Side-chain requirements of a minibinder against a putative pyridoxamine 5'-phosphate oxidase domain

The target, an Actinomycetota protein containing this putative domain, has the sequence: MRRALRGWPQVGIWDQMFALLTVDAEGFPHVCLLSRAELEAGVSEIRAVIASPTTSANLKRSRRATLMVIDPAAAWYCKLEVLGLRVRDGEPLGAKFQVASVKRDSVDVALKPARFLPTAALTRAEDWRRSERLLAALDEAAS

The starting binder, 64 residues long, has the sequence: HKNLTPKERERMEKIVEYLLKRSSDALEDARIEKATNGPTPENDREIDRLEKIIDILVRELMDL

Predicted starting complex, target first:
Amino acid sequence: MRRALRGWPQVGIWDQMFALLTVDAEGFPHVCLLSRAELEAGVSEIRAVIASPTTSANLKRSRRATLMVIDPAAAWYCKLEVLGLRVRDGEPLGAKFQVASVKRDSVDVALKPARFLPTAALTRAEDWRRSERLLAALDEAAS
Amino acid sequence: HKNLTPKERERMEKIVEYLLKRSSDALEDARIEKATNGPTPENDREIDRLEKIIDILVRELMDL
């Protein structure tokens, strides 16, 4: 069963690109691309699995991010504040975020956003099974 | 993991990838239709059907 992002674009499409923007130590924006396999949402929170070392460092330092997703109806920008980080050696970072704000930006014409091509190679290279396990573990640790 | 030879696995992967590409393209068209012309019950059912099919196909890829 797919868990929908309440008040947020649906995270139910396996080819959808989610851009997580953070600020690096030099003050520049850094982008990592996430898939449905690396994100889960509740009513007012977002959980993510982060394999990028740079993004992980940025979150530990500044504890803020913006999640961007584009669908045909609109671009969505969700400002996030870190609620907690799960750090384990040899594993990607688990991150829980409070949704601080959501902006919807539309231009009254359908957009055609970039999409992943889900292939066996992509699912293995990004280790989607591990990401799902880590998201489930992060959900259990929420309280 | 299934009991497939490497060649059978490669063939299955290509079949699933083909179906997944076709289903994903159809879903994109349906979502663009909805964004352009607004929701209809018929199109919303098609979106739901395609999302379910795509979920099955992706999980099959992960199991291969």

The site is built largely from target loops, around Trp14, Pro72 and Lys112 to Thr119, and is bordered by helical residues from Ala120 to Glu132. Two binder helices lie against it. All structures and effects here are computed, and none rests on a binding measurement. Each mutant is made from the best design so far, the incumbent, and compared with it. Edited residues always belong to the binder, and the partners they touch to the target.

The first mutant combines p.Ile32Leu, p.Arg59Asn and p.Asp63Gln. Ile32 rests on Pro72, while Arg59 and Asp63 form salt bridges with Glu132 and Arg129; Arg59 also lies near the like-charged Arg36. Predicted affinity is diminished versus the incumbent. No reliable bound structure emerges, perhaps because neutral amides cannot replace the ion pairs.

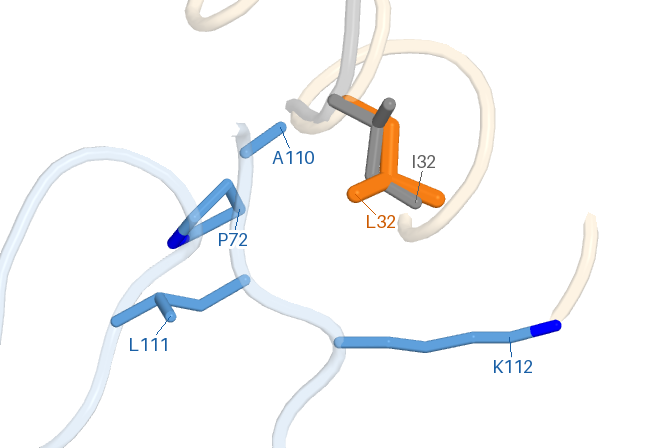
The p.Ile32Leu edit near target Pro72 and Lys112, with the old side chain gray, the new one orange and target residues blue. Only one of the repeated predictions is pictured each time, with dashes for its possible hydrogen bonds; the description keeps to bonds found in a majority of the models.

Next come p.Leu20Phe, p.Asp25Glu and p.Met62Ser. Leu20 touches Pro118, Asp25 pairs with Arg115, and Met62 lies against Thr123, Trp128 and Arg129. The modelled complex is likely far looser than the incumbent's. Its geometry is uncertain, although serine is plausibly too small to fill the methionine's place.

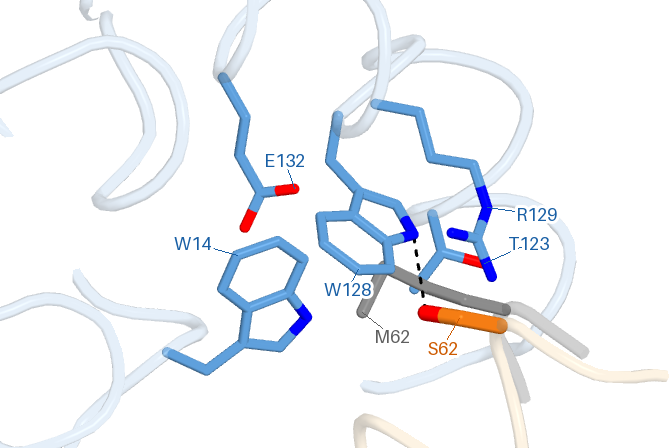
The p.Met62Ser edit among target Thr123, Trp128 and Arg129.

The single edit p.Glu13Trp replaces a glutamate that contacts Ala120 and pairs with Arg124. Introduced into the binder, it compromises predicted affinity. The mutant cannot be placed with confidence; lost charge or added bulk could be responsible.

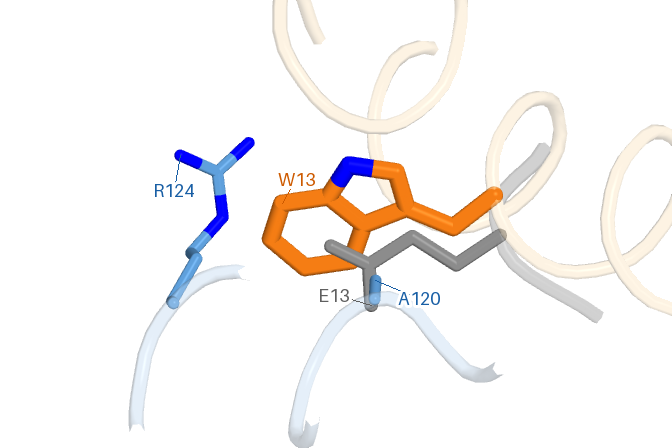
The p.Glu13Trp edit beside target Ala120 and Arg124.

Another mutant carries p.Ser24Gly, p.Ala35Leu and p.Asp55Phe. Ser24 makes a backbone hydrogen bond with Arg115, Ala35 sits against Pro72 and Ala73, and Asp55 hydrogen-bonds to Trp14. This variant is predicted to bind worse. Its placement is unresolved, but glycine may weaken the helix, and the larger side chains may crowd the interface.

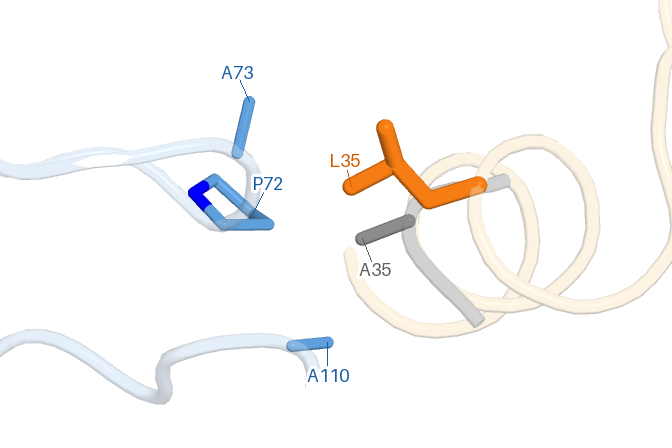
The p.Ala35Leu edit beside target Pro72 and Ala73.

The edits p.Glu28Gln, p.Asp48Glu and p.Met62Lys follow. Glu28 touches Lys112 and pairs with Arg115, Asp48 has no stable partner, and Met62 covers the Trp128 patch. Together they disfavor binding in the prediction. No dependable arrangement is found, possibly because an ion pair is removed and a positive charge brought toward Arg129.

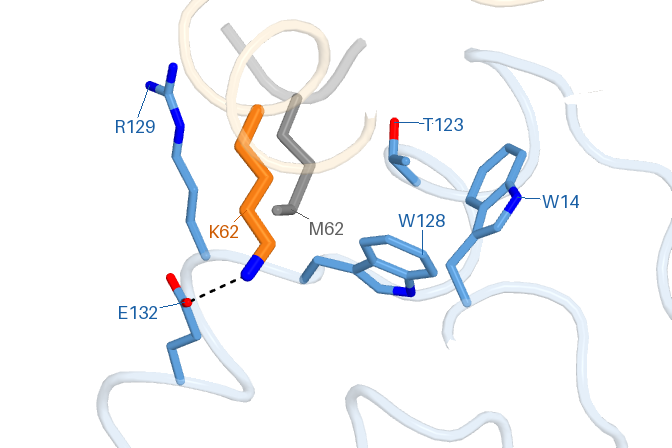
The p.Met62Lys edit near target Trp128, Arg129 and Glu132.

With p.Glu13Asp, p.Leu27Val and p.Leu61Gln, the mutant alters the partner of Arg124, a leucine on target Ile13 and a leucine on Thr119 and Ala120. Owing to these edits, the computed interaction is undermined. The new contacts are unknown, though shorter or more polar side chains might fit less snugly.

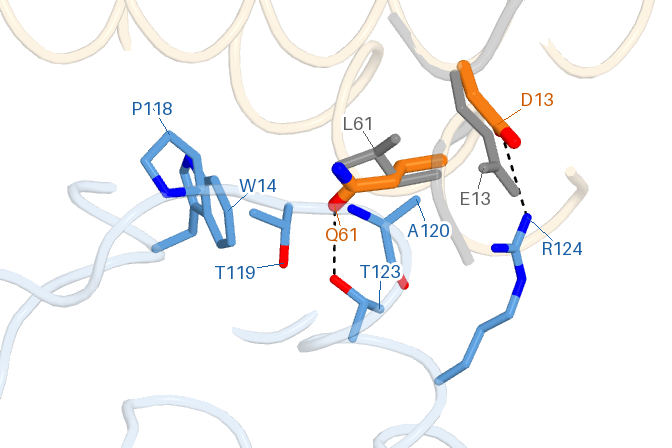
The p.Leu61Gln and p.Glu13Asp edits around target Thr119, Ala120 and Arg124.

The next combination is p.Asp25Ala, p.Arg31Met and p.Ile32Ala. Asp25 pairs with Arg115, Arg31 pairs with Asp71, and both Arg31 and Ile32 lean on Pro72. Expected affinity falls below the incumbent's. No trustworthy complex results, which may reflect the loss of both charges and nonpolar bulk.

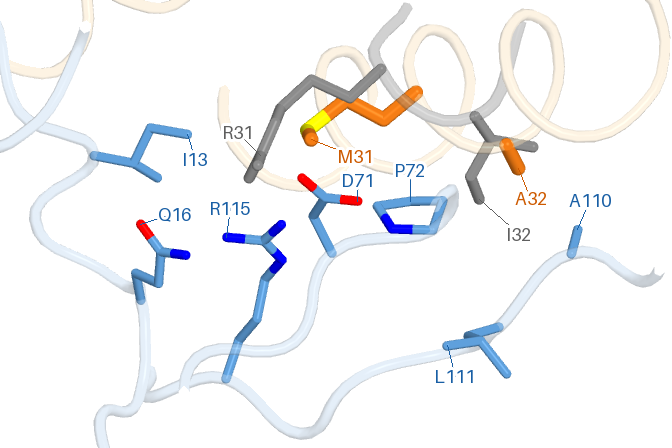
The p.Arg31Met and p.Ile32Ala edits near target Asp71 and Pro72.

The pair p.Arg59Leu and p.Met62Arg changes the partner of Glu132 and the methionine on Trp128. The predicted complex is likely looser than the incumbent's. The binder's position is uncertain; in effect, a positive charge moves from beside Glu132 toward Arg129, where it may be repelled.

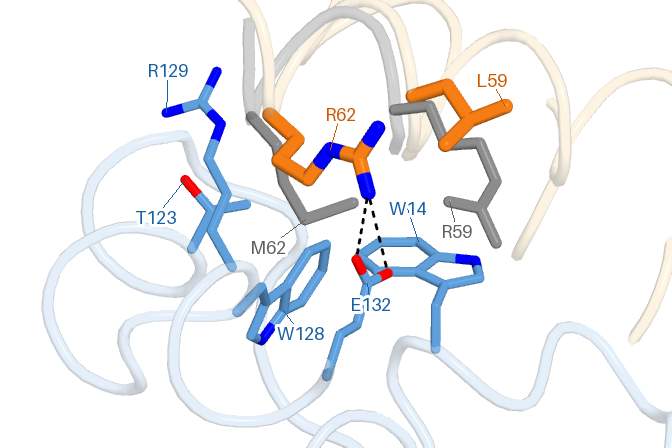
The p.Met62Arg and p.Arg59Leu edits near target Trp128, Arg129 and Glu132.

In the second helix, p.Glu51Val and p.Asp55Glu replace a glutamate lying on target Ile13 and the aspartate hydrogen-bonded to Trp14. Together they give a greatly improved predicted affinity, and this mutant becomes the incumbent. Val51 keeps the contact with target Ile13, and Glu55 now packs against Trp14. Elsewhere, binder Ser24 hydrogen-bonds to Asp15, Glu28 pairs with Lys112, Val58 reaches Pro118, and Arg59 no longer lies close to Arg36. Valine plausibly suits an isoleucine neighbor better than a carboxylate does, and glutamate offers the indole a longer aliphatic stem, but their contributions are not separated.

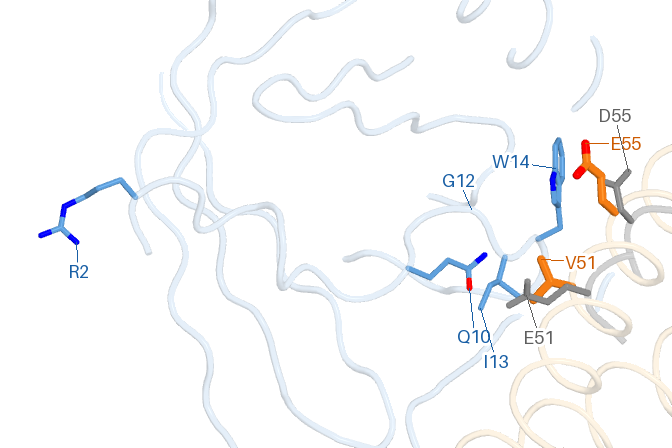
The p.Glu51Val and p.Asp55Glu edits beside target Ile13 and Trp14.

The edit p.Ile54Leu concerns a residue that now only grazes Trp14 and Asp15. The variant is predicted to bind better and takes over as the incumbent. Leu54 packs against Asp15, binder Leu20 settles on Pro118, and Ser24 adds a hydrogen bond to Arg115, although Glu28 loses its pairing with Lys112. Branching farther from the backbone probably helps leucine reach the loop, and also suits a helix.

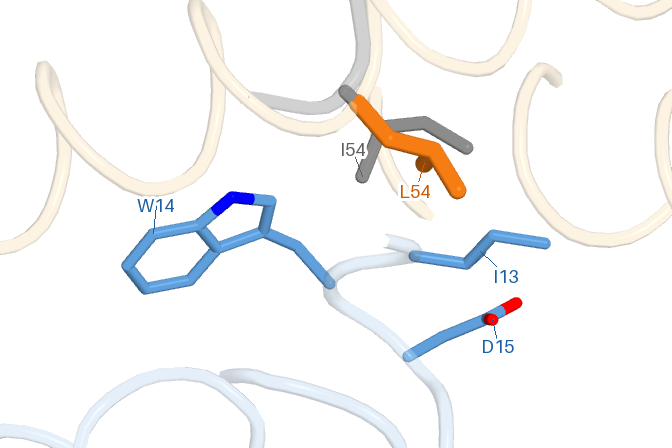
The p.Ile54Leu edit beside target Trp14 and Asp15.

The following mutant joins p.Glu13Asp, p.Glu28Pro and p.Val58Thr. The glutamates pair with Arg124 and Arg115 respectively, and Val58 touches Trp14, Pro118 and Trp128. These edits strongly disfavor modelled binding. No convincing bound structure is obtained. Proline could disrupt the first helix, while threonine brings a hydroxyl into nonpolar surroundings.

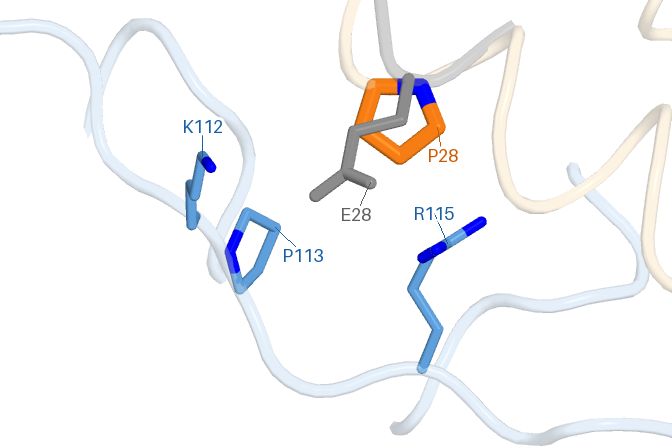
The p.Glu28Pro edit near target Lys112 and Arg115, with the mutant laid onto the earlier design's pose.

On its own, p.Lys21Ala shortens a lysine that lies against Leu117. With this edit, the predicted interaction is severely undermined. Ala21 scarcely reaches Leu117, and binder Leu61 loses Pro118. The lysine's hydrocarbon stem apparently supplies useful packing in this background.

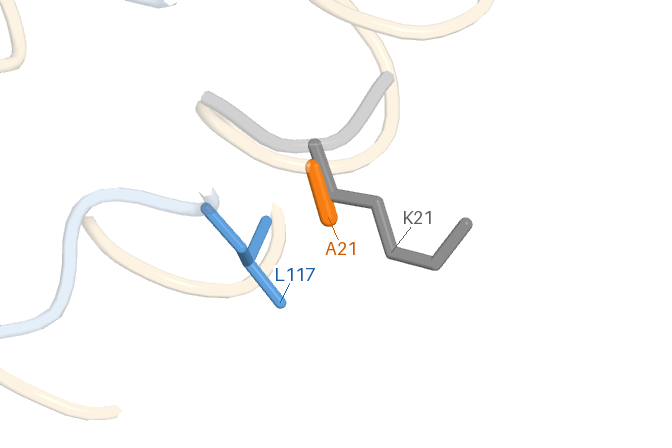
The p.Lys21Ala edit beside target Leu117.

The same p.Lys21Ala is then combined with p.Leu20Phe and p.Glu60Lys. Leu20 touches Pro118, Lys21 touches Leu117, and Glu60 has no lasting partner. Predicted affinity improves over the incumbent, and all three edits are carried forward. Phe20 spans Trp14, Asp15, Leu117 and Pro118, whereas Ala21 remains marginal and Lys60 stays free of the target. Binder Ser24 gains packing on Asp15, while Val58 leaves Pro118 and Met62 leaves Trp14. The ring may compensate for the shortened lysine by covering Leu117, although an effect of Lys60 cannot be excluded. The earlier setback with Phe20 may therefore stem from its companion edits or background.

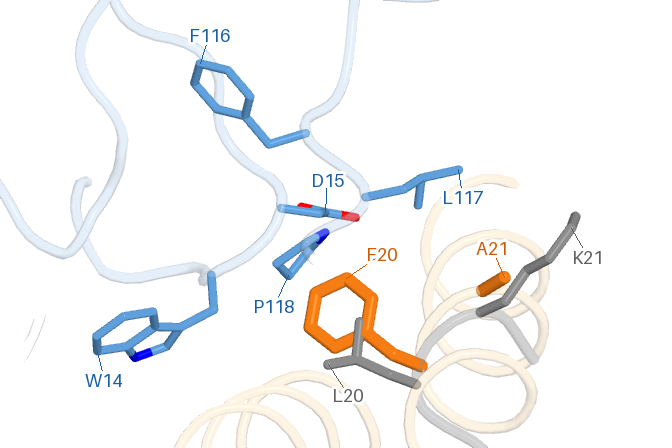
The p.Leu20Phe and p.Lys21Ala edits near target Trp14, Asp15, Leu117 and Pro118.

The edits p.Phe20His and p.Glu55Ser change that ring and the glutamate lying on Trp14. The computed complex is likely much looser than the incumbent's. His20 retains Asp15 and Pro118 but loses Trp14 and Leu117, and Ser55 only brushes Trp14. Binder Ser24 and Leu54 stop packing on Asp15, and Glu28 replaces Ile32 against Lys112. Both smaller side chains withdraw from Trp14, suggesting that its coverage matters.

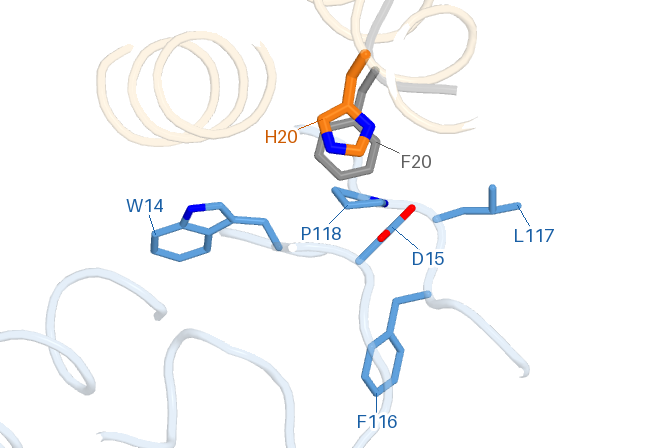
The p.Phe20His edit near target Trp14, Asp15, Leu117 and Pro118.

A further mutant bears p.Phe20Ile, p.Ser24Tyr and p.Leu61Ser. Phe20 bridges the Trp14 and Pro118 loops, Ser24 hydrogen-bonds to Asp15 and Arg115, and Leu61 covers Pro118 through Ala120. The resulting affinity is predicted to be badly compromised. No secure placement emerges; tyrosine may overfill the serine's space while the other edits reduce packing.

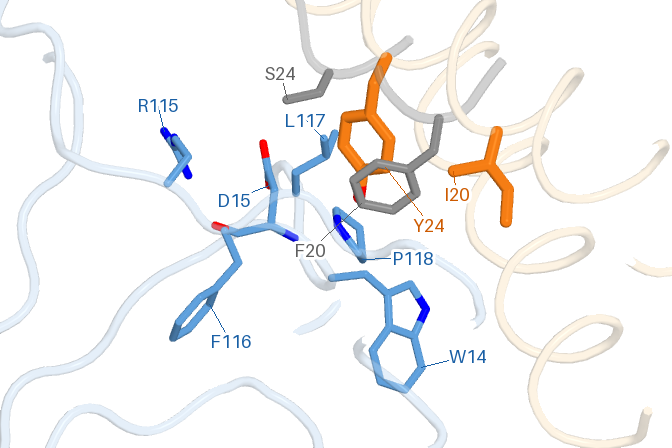
The p.Ser24Tyr and p.Phe20Ile edits near target Asp15, Arg115 and Pro118.

The edits p.Asp48Glu and p.Met62Lys return as a pair. Asp48 makes only glancing contact with Arg3, and Met62 rests on Thr123, Trp128 and Arg129. This variant is predicted to bind far worse. Its contacts cannot be assigned, but lysine beside Arg129 seems a likelier cause than the conservative peripheral edit.

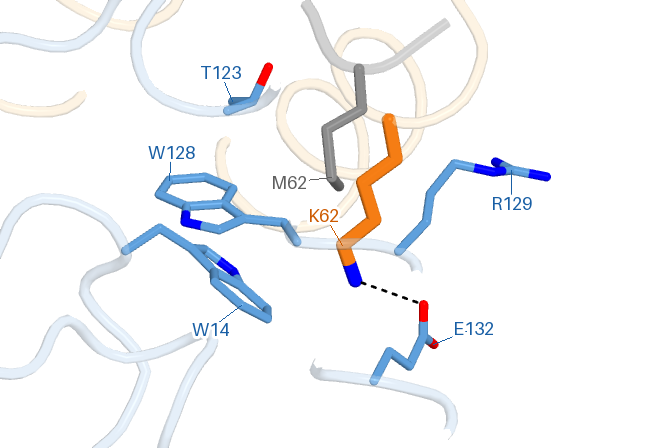
The p.Met62Lys edit among target Thr123, Trp128 and Arg129.

The best design overall carries p.Leu20Phe, p.Lys21Ala, p.Glu51Val, p.Ile54Leu, p.Asp55Glu and p.Glu60Lys. It has a confidently modelled interface and is predicted to bind far better than the starting binder. Its sequence is: HKNLTPKERERMEKIVEYLFARSSDALEDARIEKATNGPTPENDREIDRLVKILEILVRKLMDL

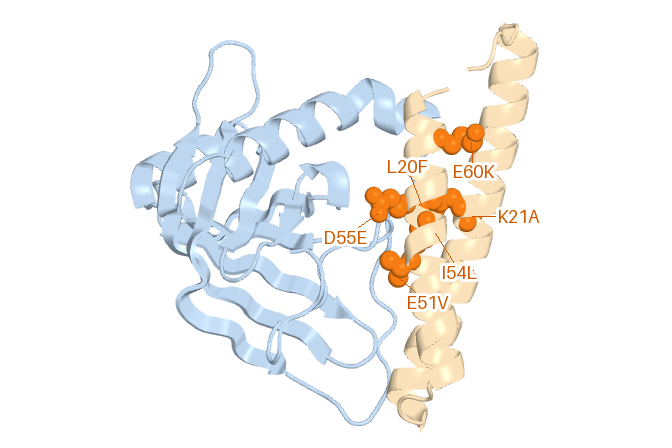
The whole final complex, with the target pale blue, the binder pale orange and side chains that differ from the start as orange spheres.

The predictions favor a binder that covers the target's Ile13 to Asp15 and Leu117 to Ala120 stretches with hydrocarbon. Binder Phe20 bridges them, supported by Val51, Leu54, the stem of Glu55, Val58 and Leu61, while Met62 covers Trp128. A small polar Ser24 fits between target Asp15 and Arg115, and binder Ile32 and Ala35 meet Pro72. Complementary charges complete the interface: binder Glu13, Asp25, Glu28 and Asp63 face the target's basic residues, and binder Arg31 and Arg59 face Asp71 and Glu132.

The predictions argue against serine or a positive charge at binder position 62, proline within a helix, bulk at positions 24 and 35, and removal of the ion pairs, although most of these warnings come from combined edits. Among single edits, they favor leucine over isoleucine at 54, and disfavor both tryptophan at 13 and alanine at 21 when leucine occupies position 20.